# Mutating a helical minibinder against YbaB

The target was the conserved DNA-binding protein YbaB from Actinoplanes philippinensis.

Target sequence: MVFGGGQSMEEALRSGEVIQRRLEQLQEGLAAITAEGRDSSGLIQVTVGAGGVLTDVYVNPRAMRLASEDLADGFKQAHAAASLALAERIAEVRRETFGGEDPLADLEGKQAGEIFADLRRSADRGIDDALAQVEKLHRDLGR

Starting binder sequence: SIEERASRRALRELVAIARDFRRGELTPEEAVGALEEIYADPNVSPEVKDVIRQLLRIFRDLAFLEGILRAAIVTIHPELASEEALKEYLRQ

In silico complex, binder last:
Amino acid sequence: MVFGGGQSMEEALRSGEVIQRRLEQLQEGLAAITAEGRDSSGLIQVTVGAGGVLTDVYVNPRAMRLASEDLADGFKQAHAAASLALAERIAEVRRETFGGEDPLADLEGKQAGEIFADLRRSADRGIDDALAQVEKLHRDLGR
Amino acid sequence: SIEERASRRALRELVAIARDFRRGELTPEEAVGALEEIYADPNVSPEVKDVIRQLLRIFRDLAFLEGILRAAIVTIHPELASEEALKEYLRQ
């Protein structure tokens, strides 16, 4: 179920209702999300949570034998691994939330602006119909 | 009559609401609020209120859809939570 160009307001409302029902589940899954990564030595572990926020760091006492530059590189490597793991976990949570069809994929590209523009164009057609009735009623009152 | 004046004023306000929305000066939610105020006037004729209901349906549906889509975008892209960041994202 994806947003396509030229879809009717009724089709858009159905898609929006699906997203509305699943969005709370997605938000809960992402709010609780964590991921971990280690450097190649295994001596440094980084844990990241929602939004990529650093929530924990483990440094094995053996890592204190490293030169400061090597220790810093270990942290960067562990963080990069945690960040990659987080991205993979986010993808899993989205698949669990929406199953095989992910309507949010349409919102991640340059097409997001076009989707909003299409909704506005559909609304504009309805507004034109209403304004035609306004004009008719205006004439009737002007008699 | 009071009813004719109220209905005539209401019709002018409906045109202004549509115009301001199309210029980006009103959100769908603000348009709903303005329409609800006009609808509440007992002196506005039933025929004008039919048109107001038609517009309310349009703006309520648009407010719902855009609201859900914005919330979905921010959920998958939390860095776009600010109004400015989200506007820029949608412009592209």

All structures here were computer models, and the effects on binding were predicted from them rather than measured.

1. Mutating binder Ala71, in helix 3, to Gly left computed binding about the same. Alanine only grazed target Leu23, as did glycine, so the lost methyl group probably contributed little. The starting design remained the parent.

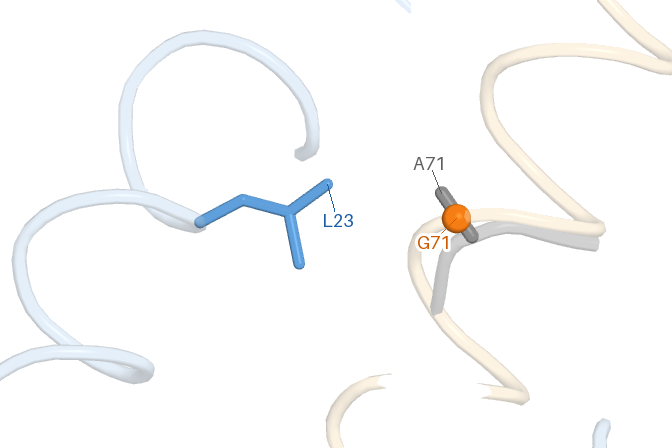
Ala71 to Gly beside target Leu23, with the old side chain in gray, the new one in orange and target residues in blue. Only one of the repeated predictions is pictured each time, with dashes for its possible hydrogen bonds; the text counts only contacts that most of the models share.

2. With Phe21 to Gln, in helix 1, computed binding held steady. The ring had rested against target Arg120 and Ile127, whereas the amide hydrogen-bonded to Arg120. A polar contact apparently compensated for the lost packing, and the parent kept Phe21.

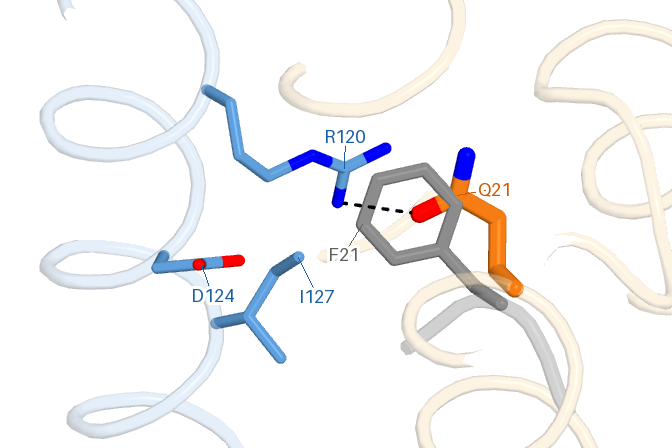
Phe21 to Gln, with target Arg120, Asp124 and Ile127.

3. A mutant combining Leu65 to Pro in helix 3 with Tyr89 to Phe in helix 4 sent computed binding down. Leucine had lain against target Ala12, Leu13 and Leu119; proline kept only Leu119 of these and added Phe3. Phe89 touched target Gly109 and Ala112 but lacked the hydroxyl for tyrosine's hydrogen bonds to the backbone of Leu107 and Glu108. Either that loss or proline's tendency to disrupt helices could have been responsible. Neither mutation was kept.

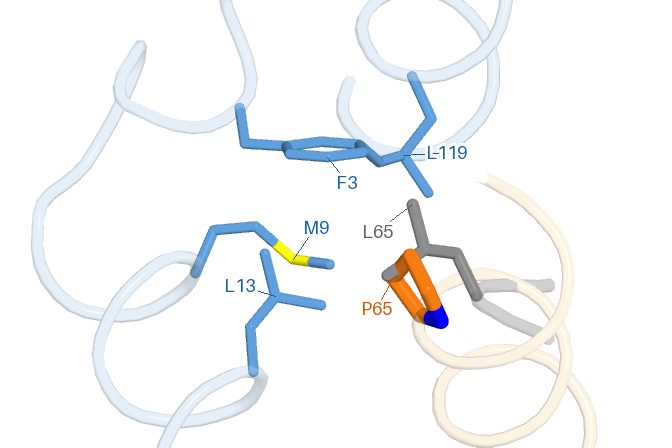
Leu65 to Pro near target Phe3, Met9, Leu13 and Leu119, with the old binder superimposed on the new pose.

4. Computed binding went up when Ala71 was changed to Arg. Like alanine, arginine barely reached target Leu23, so the contacts did not explain the gain. This mutant became the parent.

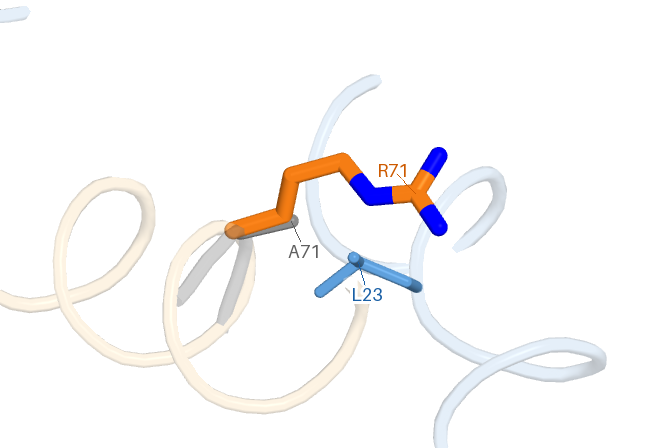
Ala71 to Arg beside target Leu23.

5. Phe59 to Tyr, in helix 3, made little difference to computed binding. Both rings lay against target Ile127, and the added hydroxyl found no partner on the target. The parent was unchanged.

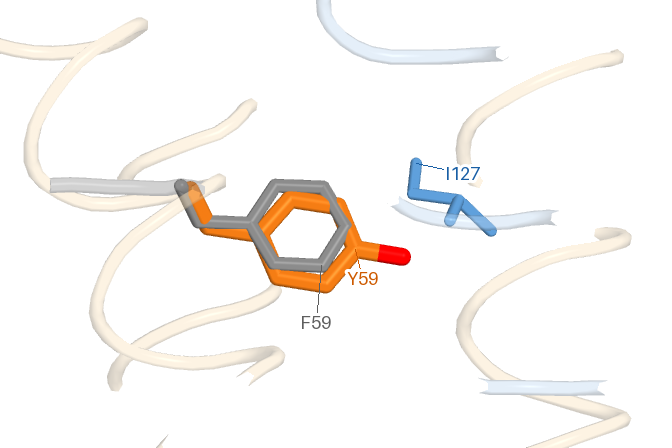
Phe59 to Tyr beside target Ile127.

6. Pairing Leu11 to Phe in helix 1 with Leu69 to Asn in helix 3 drove computed binding sharply down. Leu11 had fitted against target Val134, Leu137 and His138, but phenylalanine met Val134 and Glu135 instead, and binder Arg8 lost its hold on target Leu141. Leu69 had nestled among target Phe3, Leu107 and Phe116, a nonpolar patch that the polar asparagine hardly touched. Both sites lost packing, so the drop could not be assigned to either. The mutant was discarded.

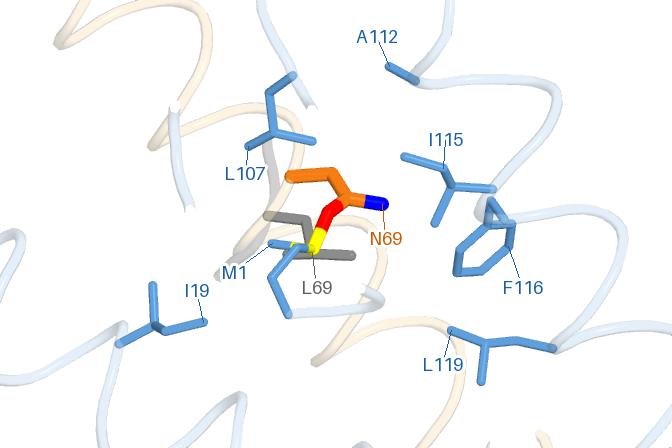
Leu69 to Asn, with target residues including Leu107, Ala112 and Phe116.

7. Replacing Ile68 with Phe, in helix 3, brought computed binding down. The ring kept isoleucine's contacts with target Ile19 and Gln20 and extended to Phe3, Gly16 and Leu23, while binder Phe64 lost contact with target Gly16. Wider contact did not ensure a better fit, perhaps because the ring crowded its neighbors. Ile68 stayed.

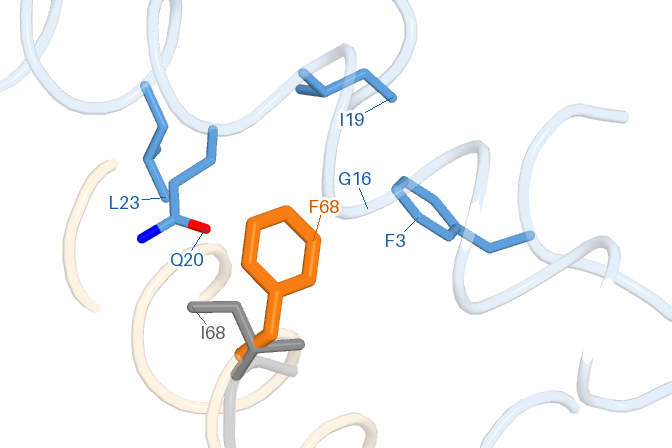
Ile68 to Phe among target Phe3, Gly16, Ile19, Gln20 and Leu23.

8. Computed binding scarcely moved with Gln54 to His, in helix 3. Each side chain leaned on target Ala130, a small methyl surface unlikely to distinguish an amide from an imidazole. The parent kept glutamine.

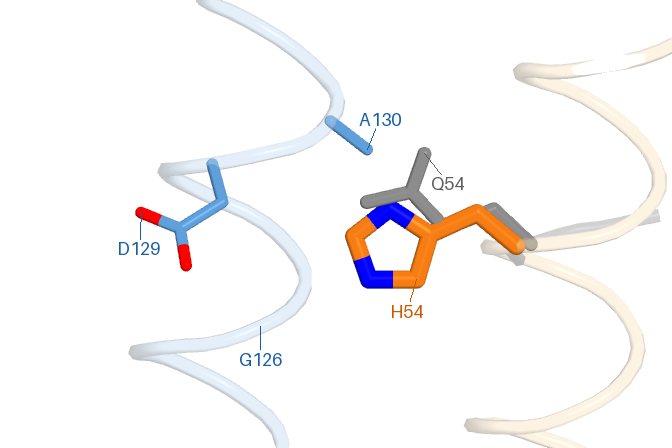
Gln54 to His near target Gly126, Asp129 and Ala130.

9. The neighboring mutation, Leu55 to Tyr, left computed binding roughly level. Leucine had touched target Ile127 and Ala130, and tyrosine retained only Ala130. The position seemed to tolerate a ring without benefiting from it, and Leu55 remained.

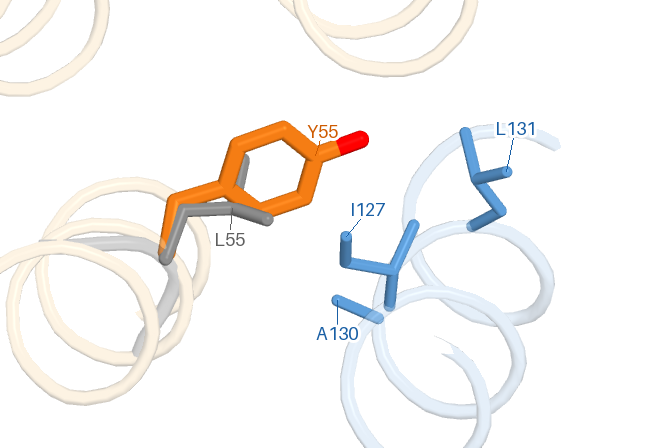
Leu55 to Tyr near target Ile127, Ala130 and Leu131.

10. When Arg71 to Asn was combined with Ile76 to Tyr, at the far end of helix 3, computed binding went down. Asn71 gained a hydrogen bond to target Gln27, where arginine had only brushed Leu23. Isoleucine had contacted target Leu104 and Glu108; tyrosine kept Leu104, reached Leu26 and Arg94, and hydrogen-bonded to Asp102. These new bonds did not explain a decline. Giving up the previously favorable arginine may have mattered, although the tyrosine was never tested alone. Both mutations were dropped.

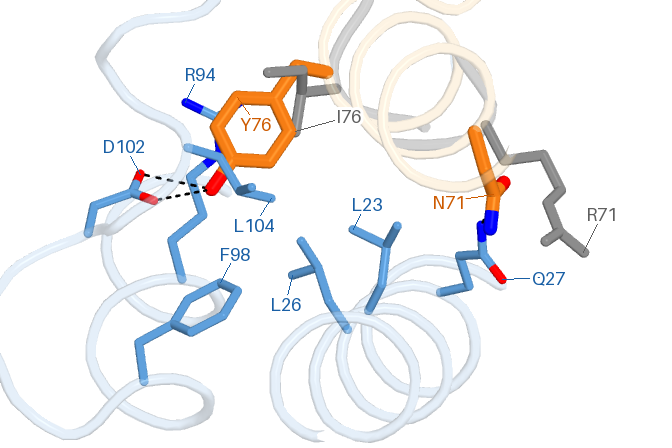
Ile76 to Tyr and Arg71 to Asn, with target residues including Leu23, Gln27, Arg94, Asp102 and Leu104.

11. Ile76 to Val together with Tyr89 to Trp took computed binding down. The shorter valine kept target Leu104 but lost Glu108. Tyrosine had touched target Ala112 and hydrogen-bonded to the Leu107 backbone; tryptophan spread across that loop without the bond. Binder Thr75 also lost its hydrogen bond to target Gln27. Broader packing may have been a poor substitute for these bonds, but the mutations were not separated, and neither was retained.

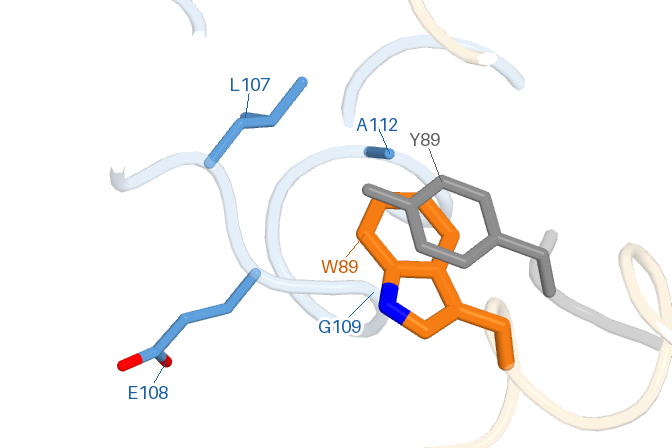
Tyr89 to Trp beside target Leu107, Glu108, Gly109 and Ala112.

12. Computed binding went down with Leu90 to Phe, in helix 4. Both residues sat against target Ala112 and Phe116, so the ring found no new partner. Elsewhere, binder Leu55 and Ile58 lost contact with target Ile127 and Ala123, respectively, suggesting that the extra bulk shifted the binder. Leu90 stayed.

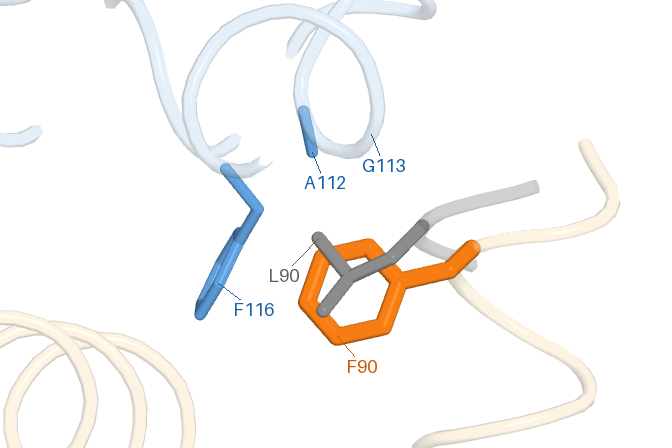
Leu90 to Phe beside target Ala112, Gly113 and Phe116.

13. For Glu66 to Leu in helix 3 plus Leu90 to Tyr, computed binding went down. Leu66 kept glutamate's contact with target Phe116 and added Leu119, but could not form its salt bridge to Arg120. Tyr90 still touched target Ala112 and Phe116, and it took over binder Tyr89's hydrogen bond to the target Leu107 backbone. The missing charge pair and the bulk at position 90 were both plausible causes. The parent was retained.

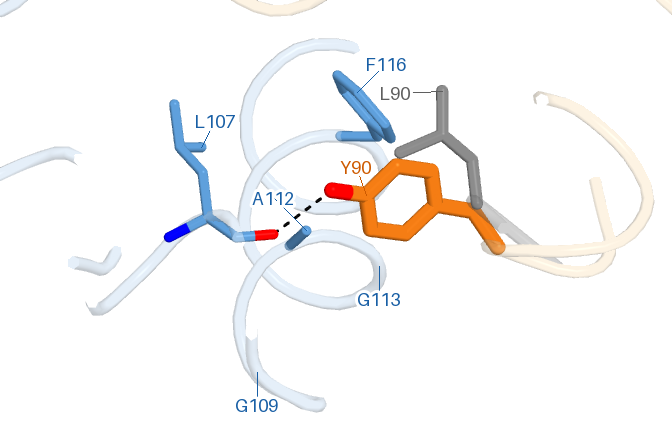
Leu90 to Tyr, with target Leu107, Gly109, Ala112, Gly113 and Phe116.

14. Shortening Leu69 to Ala moved computed binding down. Alanine still touched target Phe3 and Phe116 but no longer reached Leu107. Together with the earlier asparagine mutant, this suggested that the patch needed a nonpolar side chain large enough to fill it. Leu69 was kept.

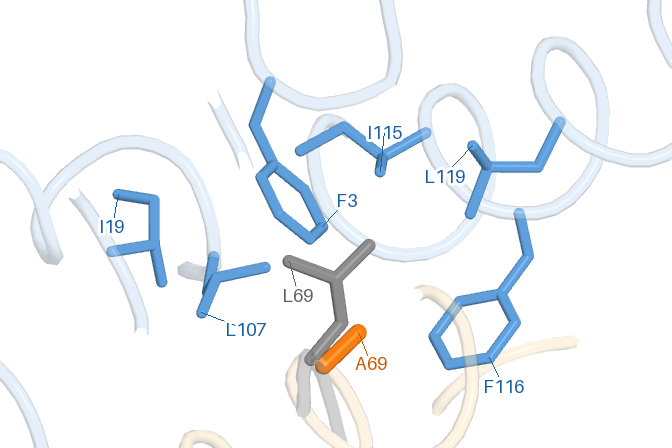
Leu69 to Ala, with target residues including Phe3, Leu107 and Phe116.

15. The combination of Glu4 to Asp in helix 1 and Phe64 to Arg in helix 3 sent computed binding up. Either acid at position 4 only skimmed target Leu141. Phe64 had covered target Leu13, Gly16, Glu17 and Gln20, whereas arginine lightly touched Glu17 and Gln20. Binder Ile68 and Ala72 gained contact with target Gly16 and Leu23, respectively, and binder His77 hydrogen-bonded to target Glu108. A positive charge may have suited the area around Glu17, although no salt bridge formed and neither mutation was tested alone. Both passed into the new parent.

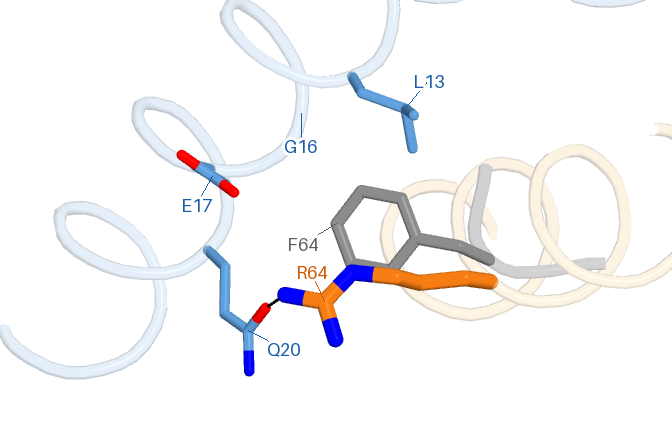
Phe64 to Arg near target Leu13, Gly16, Glu17 and Gln20.

16. With Asp61 to Asn, in helix 3, computed binding went down. Both side chains lay against target Met9 and Leu13, leaving the contacts no way to account for the effect of removing the charge. The parent kept Asp61.

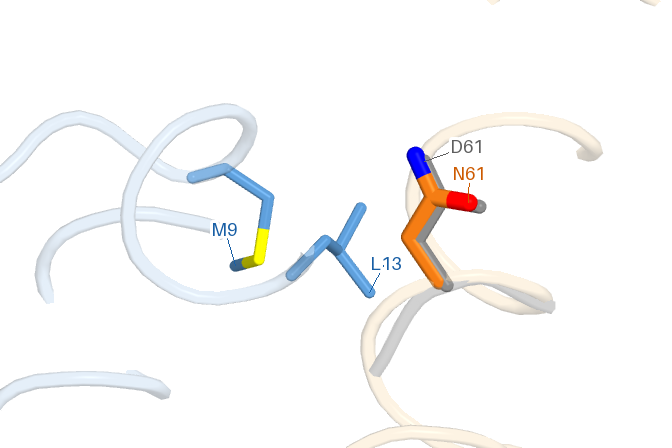
Asp61 to Asn beside target Met9 and Leu13.

17. Leu11 to Phe, now paired with Leu55 to Glu, sent computed binding steeply down. Phe11 again exchanged target Leu137 and His138 for Glu135. Glu55 kept target Ala130 but lost Ile127, and it placed a charge beside a nonpolar surface. Binder Ala18 and Arg22 also came away from target Leu131 and Ile127, respectively. Both large declines involved Phe11, which cast suspicion on it without isolating its effect. The mutant was rejected.

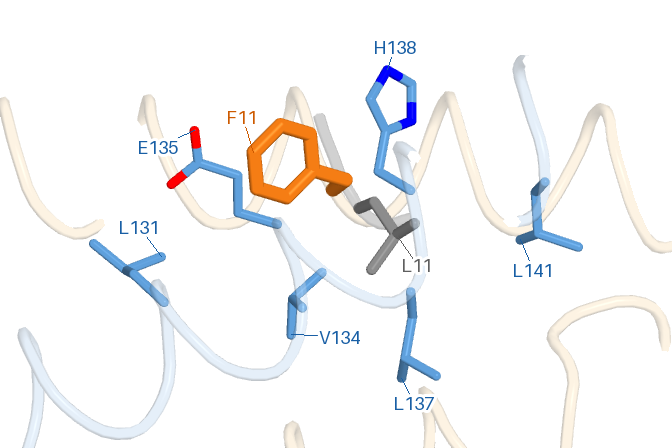
Leu11 to Phe, with target residues including Val134, Glu135, Leu137 and His138.

The best design was mutant 15, carrying Glu4 to Asp, Phe64 to Arg and Ala71 to Arg. Its predicted binding was far above that of the starting design, and its interface was modelled with confidence.

Final binder sequence: SIEDRASRRALRELVAIARDFRRGELTPEEAVGALEEIYADPNVSPEVKDVIRQLLRIFRDLARLEGILRRAIVTIHPELASEEALKEYLRQ

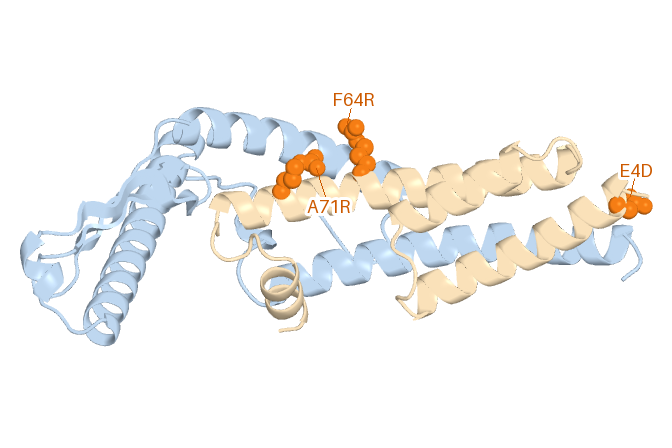
The final complex, with the target in pale blue, the binder in pale orange and the side chains that differ from the start as orange spheres.

For this target, the predictions favored a largely nonpolar interface built on binder helix 3 and flanked by helices 1 and 4. Medium-sized aliphatic side chains suited its main positions: Ile68 against target Ile19 and Gln20, Leu69 against Phe3, Leu107 and Phe116, and Leu90 against Ala112 and Phe116. Paired mutations gave less direct support to Leu11 against target Val134, Leu137 and His138, to Leu65 against Ala12, Leu13 and Leu119, and to Ile76.

Among polar binder residues, the predictions favored Arg71 and Asp61, for reasons the contacts did not reveal, and Arg64 in combination with Asp4. The best model also retained salt bridges from binder Arg22 to target Asp124 and Asp128 and from binder Glu66 to target Arg120, along with Tyr89's hydrogen bonds to the target backbone. Binder positions 21, 54, 55 and 59 each tolerated the single substitution tried there. The predictions argued against rings at positions 68 and 90 and a small side chain at 69, and, less certainly, against phenylalanine at 11, proline at 65, asparagine at 69, glutamate at 55 and loss of the hydroxyl at 89.